The binder covers a patch of a bacterial PilZ domain-containing protein where largely nonpolar strands meet flexible-looking loops, among them an arginine-rich stretch near the N-terminus. It is an 81-residue minibinder with three helices, and the first two supply nearly all of its contacts. All structures and binding effects here come from computation, not measurement, and may be mistaken.

Target sequence: MPQRNDHRHFYRMMVNAEVKLMINDPEAARVLDGVCRDLSASGMAVEVDEPLEMGTLIRVRLESPDASVAPLDATAKVMRCSQENEDCYQLGLAFLELN

Starting binder: SEREEKERIFDEAEEELEKLFDEVSKVASEDIKLMVNMYIVVLLFNFDKAIPKSSAKELQKMVDKSYKDLLKFVKKALAAQ

In silico complex, binder last:
């Protein structure tokens, strides 16, 4: 069955929230801090201060302000990475699973 | 077709959730807006994942229940701020 989002973009809700990207590099696992700029059912746009290679699988975590809503914890794939300026990169992440 | 009906159910749910978020955004704190946004993202992700696994009737029931639950959450959160 074709995926629904192949023919449609999910609504993107503008946000400004800190996120953590957990990168499982074969040589070393590491955590990168970022800022989520928009969020949708299919993924998020995240600003970071270093590039990530397209196709990289990462774990992303967005904490909830209160325990009544669980943190958003996802397995995501880097679908695009563009440099905004010297120390600013915009990542497009596609959610593969919500954990 | 049933596939087209499920797509319509999803699209209408998404539209209603966007309208709800817009209304919440007028009165809610930044924390509540973020929580509602996160809640909606999870709902829409789950609805999308349900499309290949559900009948149109089952999907509509899931959407209706989820929206009702979200409204309860929003009401409680706004009352507590």
């Amino acid at each position: 069955m074709p995926q629904r989002n192949d023919h449609r973009h999910f609504y993107r809700m503008m946000v400004n929230a800190e996120v953590k990207l957990m990168i499982n590099d074969p040589e070393a696992a590491r955590v990168l801090d970022g800022v989520c700029r928009d969020l949708s059912a299919s993924g998020m746009a995240v600003e970071v201060d270093e590039p990530l290679e397209m196709g990289t699988l990462i774990r992303v975590r967005l904490e909830s302000p209160d325990a009544s809503v669980a943190p958003l914890d996802a397995t995501a794939k880097v679908m695009r990475c563009s440099q905004e300026n010297e120390d600013c990169y915009q990542l497009g992440l596609a959610f593969l699973e919500l954990n | 077709s049933e596939r087209e009906e499920k797509e319509r159910i999803f699209d209408e749910a998404e539209e209603e959730l966007e309208k709800l978020f817009d209304e919440v955004s007028k009165v809610a704190s930044e924390d509540i807006k973020l929580m509602v946004n996160m809640y909606i993202v999870v709902l829409l992700f789950n609805f999308d994942k349900a499309i290949p696994k559900s009948s149109a009737k089952e999907l509509q029931k899931m959407v209706d229940k989820s929206y009702k639950d979200l409204l309860k959450f929003v009401k409680k959160a706004l009352a507590a701020q």

Each mutant is made from the working design, the best one so far, and is compared with it.

The first mutant carries N37W in the binder's second helix, where the asparagine rests against target M13. The predicted effect is positive, and the mutant becomes the working design. Tryptophan keeps M13, adds target Y11 and L39, and makes a hydrogen bond to the L39 backbone. Binder V41 and L44 also reach target A41, while binder E14 lets go of target Y11. The indole probably suits this spot because it offers a broad nonpolar face together with an NH donor.

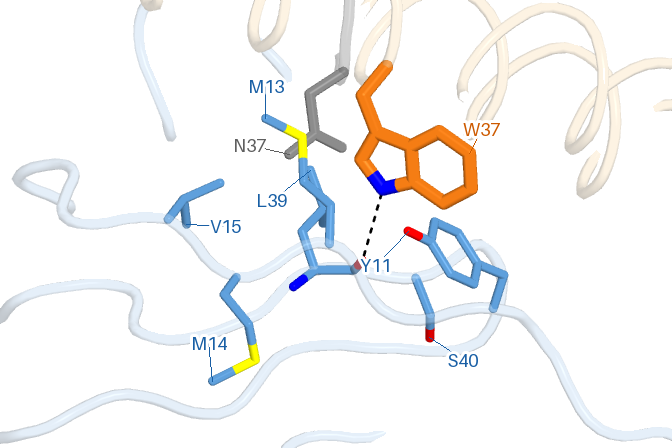
N37W with target Y11, M13, V15, L39 and S40, showing the old side chain in gray, the new one in orange and the target's residues in blue. Dashes in these pictures mark polar contacts in a single prediction; only those that persist from model to model count as bonds in the text.

N46H, farther along the same helix, replaces an asparagine that has no lasting contact with the target. The mutant ranks about level, and the edit is dropped. Histidine finds no partner either, so one polar side chain seems to serve as well as the other.

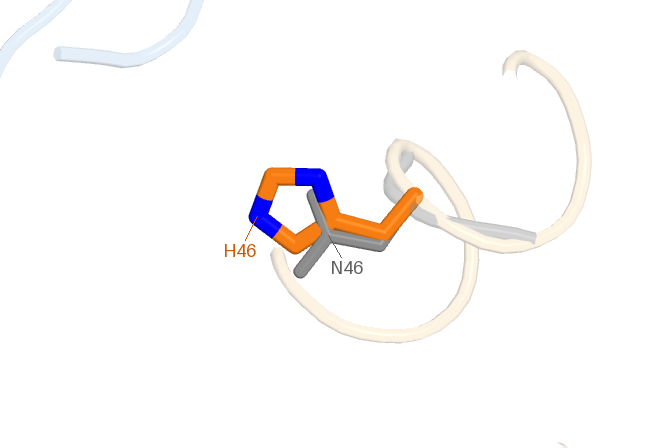
N46H, with no target residue near enough to be drawn.

In the third helix, A77M lengthens an alanine that also lacks a regular partner on the target. This mutant is expected to be a stronger binder, and M77 joins W37 in the working design. The methionine makes no persistent target contact, and the only gain is elsewhere, between binder V41 and target L72. Better packing within the binder is conceivable, but the contacts do not explain the result.

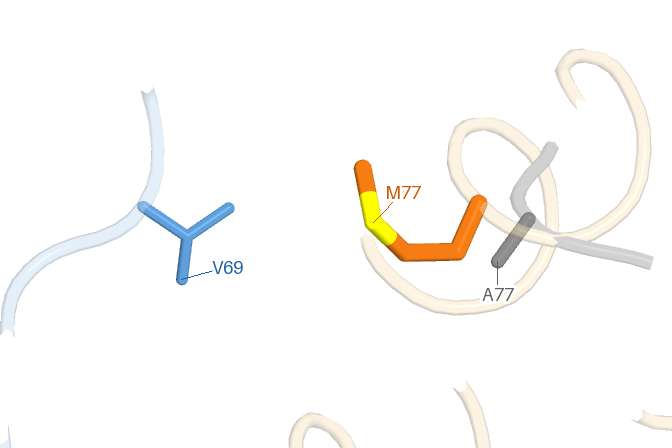
A77M and target V69.

S54K puts a positive charge in a binder loop, where the serine lies clear of the target. The ranking is essentially unchanged, and serine stays. Lysine is likewise out of contact, presumably leaving its charge to the solvent.

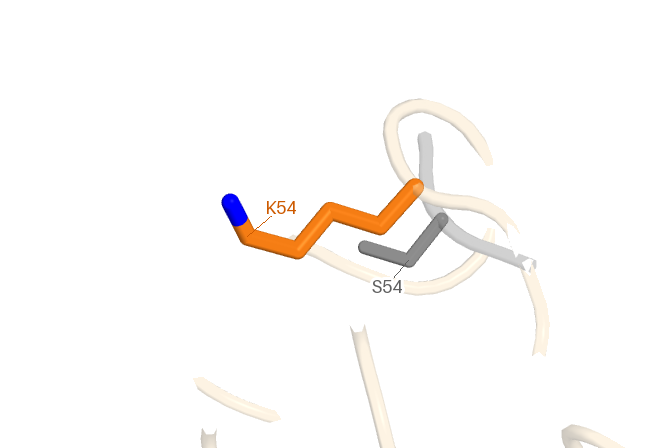
S54K, with no target residue within drawing range.

M38G removes a second-helix side chain that nestles among target L62, S64, P71 and L72. The predicted effect is strongly negative, so methionine is retained. Glycine only grazes P71 and L72. The neighbors shift too: binder L34 trades target P65 for P71, and binder M35 loses target P65 and D66. The likely cost is an emptied, mostly hydrophobic hollow and a looser hold on the adjoining loop. Glycine's low helix propensity may add to it.

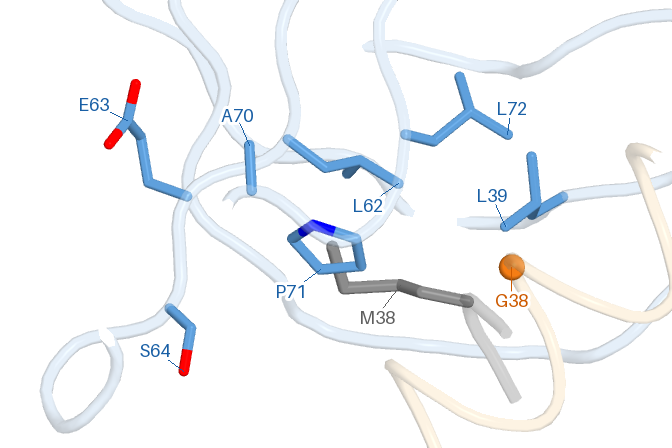
M38G amid target L62, E63, S64, A70, P71 and L72.

One turn along, V41L adds a carbon to a valine that touches target L39, S40, A41 and L72. The mutant ranks far lower and is discarded. Leucine keeps L39, S40 and A41 but not L72, while binder V42 parts from target L98 and binder L44 from target A41. Since both side chains are hydrophobic, shape is the probable cause. The longer leucine may prop the helix away from the strands, disturbing contacts beyond its own.

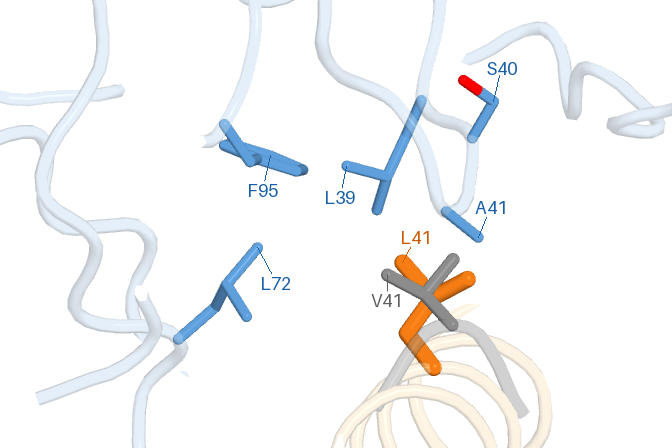
V41L with target L39, S40, A41, L72 and F95.

F10Y adds a hydroxyl to the binder's F10, a first-helix residue lying against target R8 and the target's own F10. The predicted effect is neutral, and the edit is not kept. Tyrosine leaves both partners and leans on target R4 instead. The target's N-terminal stretch appears to offer an aromatic ring more than one acceptable resting place.

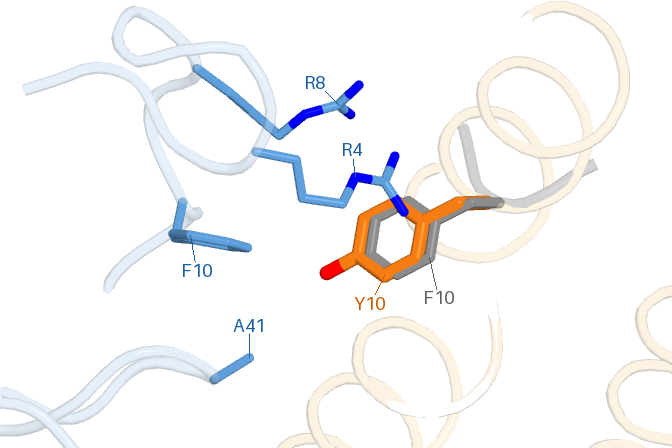
Binder edit F10Y beside target R4, R8, F10 and A41.

Also in the first helix, F21H changes a phenylalanine that touches target M13. The mutant ranks alongside the working design, which keeps its phenylalanine. Histidine holds the same contact, suggesting that a smaller, more polar ring can cover this methionine about equally well.

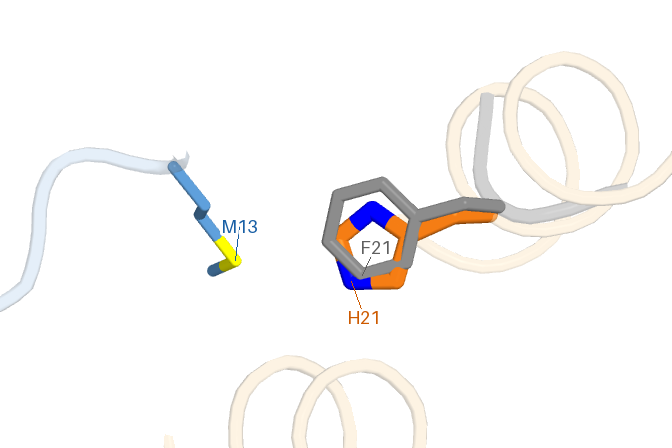
F21H next to target M13.

E18Y exchanges a first-helix glutamate, which lies against target Y11, for an aromatic residue. The mutant ranks higher, and Y18 is carried forward with W37 and M77. Tyrosine preserves the contact and adds a hydrogen bond to the backbone of target Y11. Binder L44 picks up target F10, although binder V41 slips off target L72. A ring is plausibly a better neighbor for Y11 than a carboxylate, and its hydroxyl can engage the main chain as well.

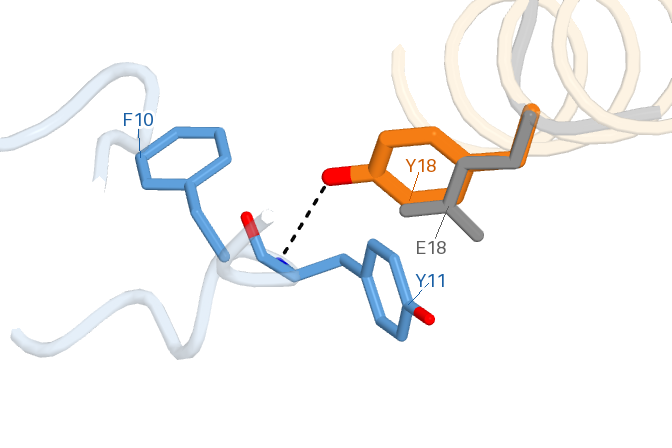
E18Y with target F10 and Y11.

F10P places proline where the binder's phenylalanine meets target R8 and F10. A weaker binder is expected, and the edit is set aside. Proline touches only R8. Binder E14 forms new hydrogen bonds with target H9, but binder Y18 loses its bond to the target Y11 backbone and binder L44 loses target F10. Tyrosine gave up the original contacts at this position without penalty, so the likelier trouble is that proline, lacking a backbone NH, distorts the first helix.

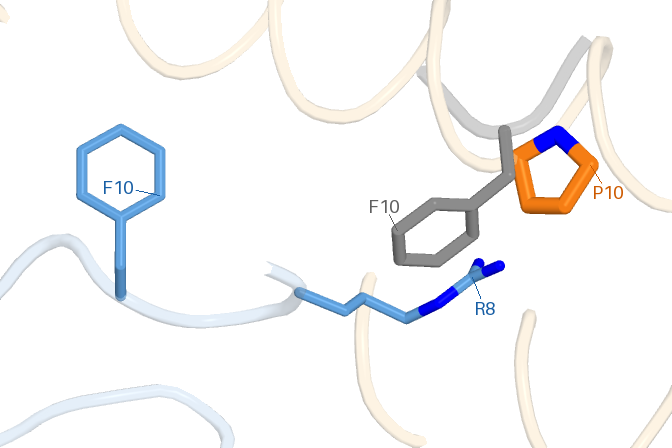
Binder edit F10P with target R8 and F10.

E7D shortens the first-helix glutamate that forms a salt bridge with target R8. The ranking hardly moves, and glutamate remains. Aspartate makes the same bridge, probably because the long, flexible arginine can adjust to either acid.

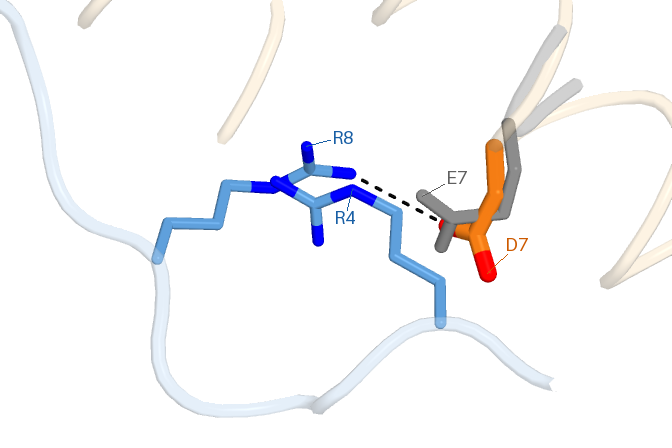
E7D with target R4 and R8.

F45K changes a second-helix phenylalanine that spreads across target F95, L96, E97 and L98. Here the predicted effect is negative, and the working design stands. Lysine touches target A41 and L98 and forms no salt bridge with E97. Contacts also rearrange along the first helix, where binder Y18 loses its hydrogen bond and binder E14 and D22 gain others. A charged group is probably a poor cover for this largely nonpolar piece of strand, even with an acid close by.

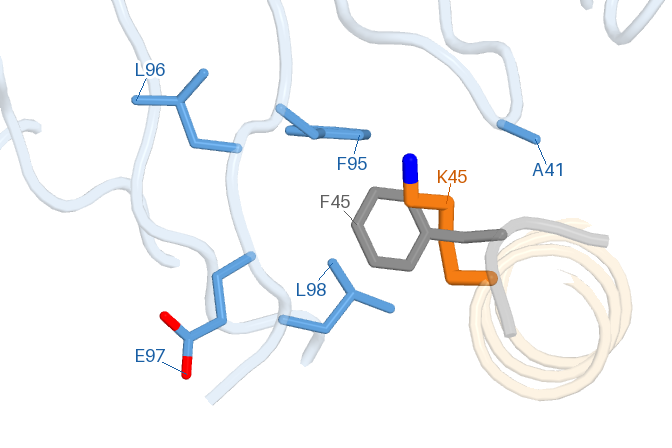
F45K with target A41, F95, L96, E97 and L98.

Near the binder's N-terminus, R3D reverses the charge of an arginine that just brushes target N5. The predicted effect is negligible, so arginine stays. Aspartate has no consistent target contact and seems to gain nothing from the target's positively charged tail.

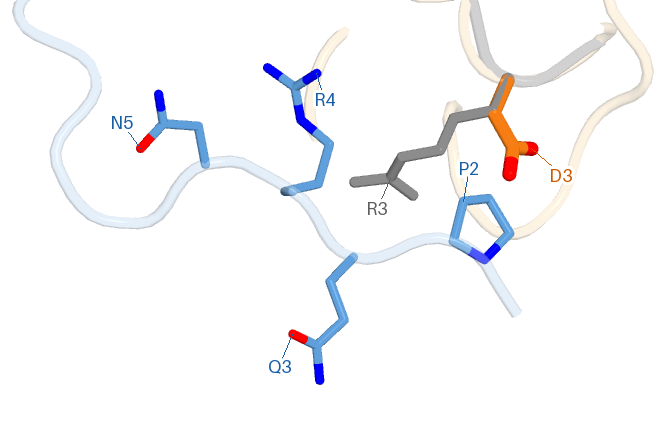
R3D near target P2, Q3, R4 and N5.

F45I puts a branched aliphatic side chain in place of the ring that spans target F95 through L98. This mutant ranks on a par with the working design and is not adopted. Isoleucine gives up target L96 and E97 but holds F95 and L98. Set beside the lysine result, this suggests that nonpolar cover for those hydrophobic residues matters more than aromaticity.

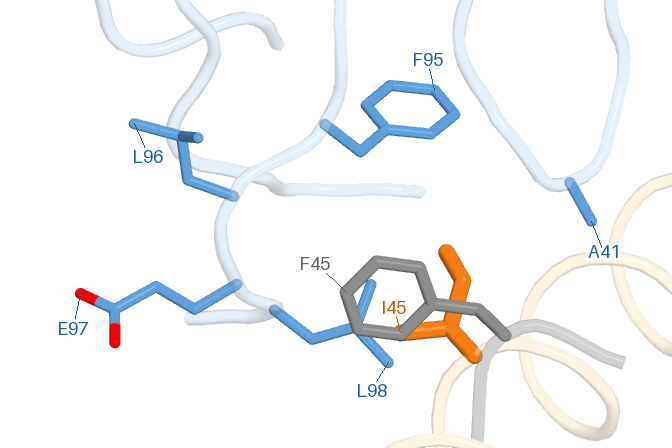
F45I with target A41, F95, L96, E97 and L98.

In the third helix, F73V shrinks a phenylalanine that contacts target V69. No real change in binding is predicted, and the edit is left out. Valine only skims target S68 and V69, while binder Y39 now meets V69 and binder M77 meets S68. These neighbors may make up for the missing ring.

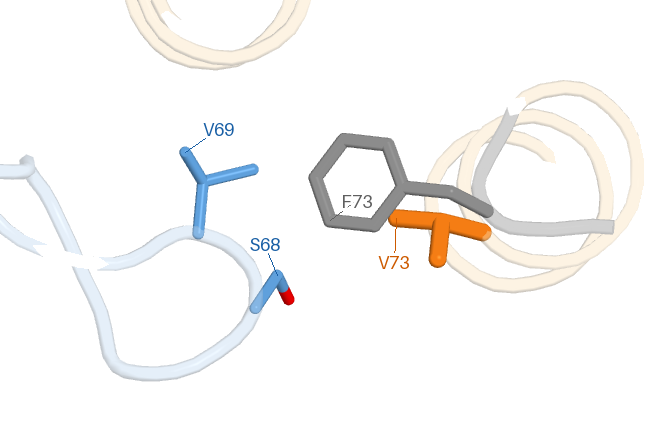
F73V beside target S68 and V69.

R3M substitutes an uncharged side chain for the binder arginine that lightly touches target N5. The rank is much the same, and the working design is unaltered. Methionine, like aspartate, makes no lasting contact, so this position appears to contribute little whatever its charge.

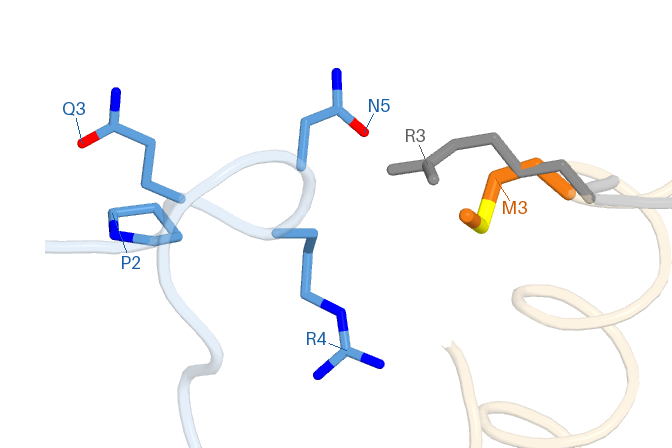
R3M near target P2, Q3, R4 and N5.

The best design overall is E18Y/N37W/A77M. It ranks far higher than the starting binder, and its interface is predicted with confidence.

Final binder: SEREEKERIFDEAEEELYKLFDEVSKVASEDIKLMVWMYIVVLLFNFDKAIPKSSAKELQKMVDKSYKDLLKFVKKMLAAQ

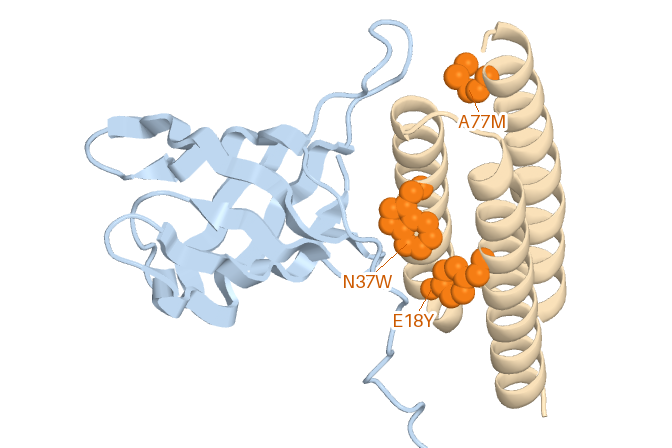
The whole final complex, with the target in pale blue, the binder in pale orange and the side chains that differ from the start as orange spheres.

On this target, the predictions favor a closely fitted hydrophobic face on the binder's second helix. Position 38 calls for a side chain like methionine that fills the hollow at target L62, P71 and L72. Position 41 does far better with compact valine than with leucine against target L39, S40 and A41. Position 45 needs nonpolar cover for target F95 and L98, which either phenylalanine or isoleucine supplies.

Beside this core, the predictions favor aromatic residues that can also hydrogen-bond to the target's backbone: tryptophan at binder position 37, bonding to target L39, and tyrosine at 18, bonding to target Y11. Methionine at binder position 77 is preferred to alanine, for reasons that remain unclear. Binder E7, D11 and D48 pair with target R8 in the final model, and either acid serves at 7. Binder positions 3, 21, 46, 54 and 73 tolerate the substitutions tried, and 10 accepts tyrosine. The changes to avoid, by these predictions, are stripping the side chain from 38, lengthening the one at 41, placing a positive charge at 45 and putting proline into the first helix at 10.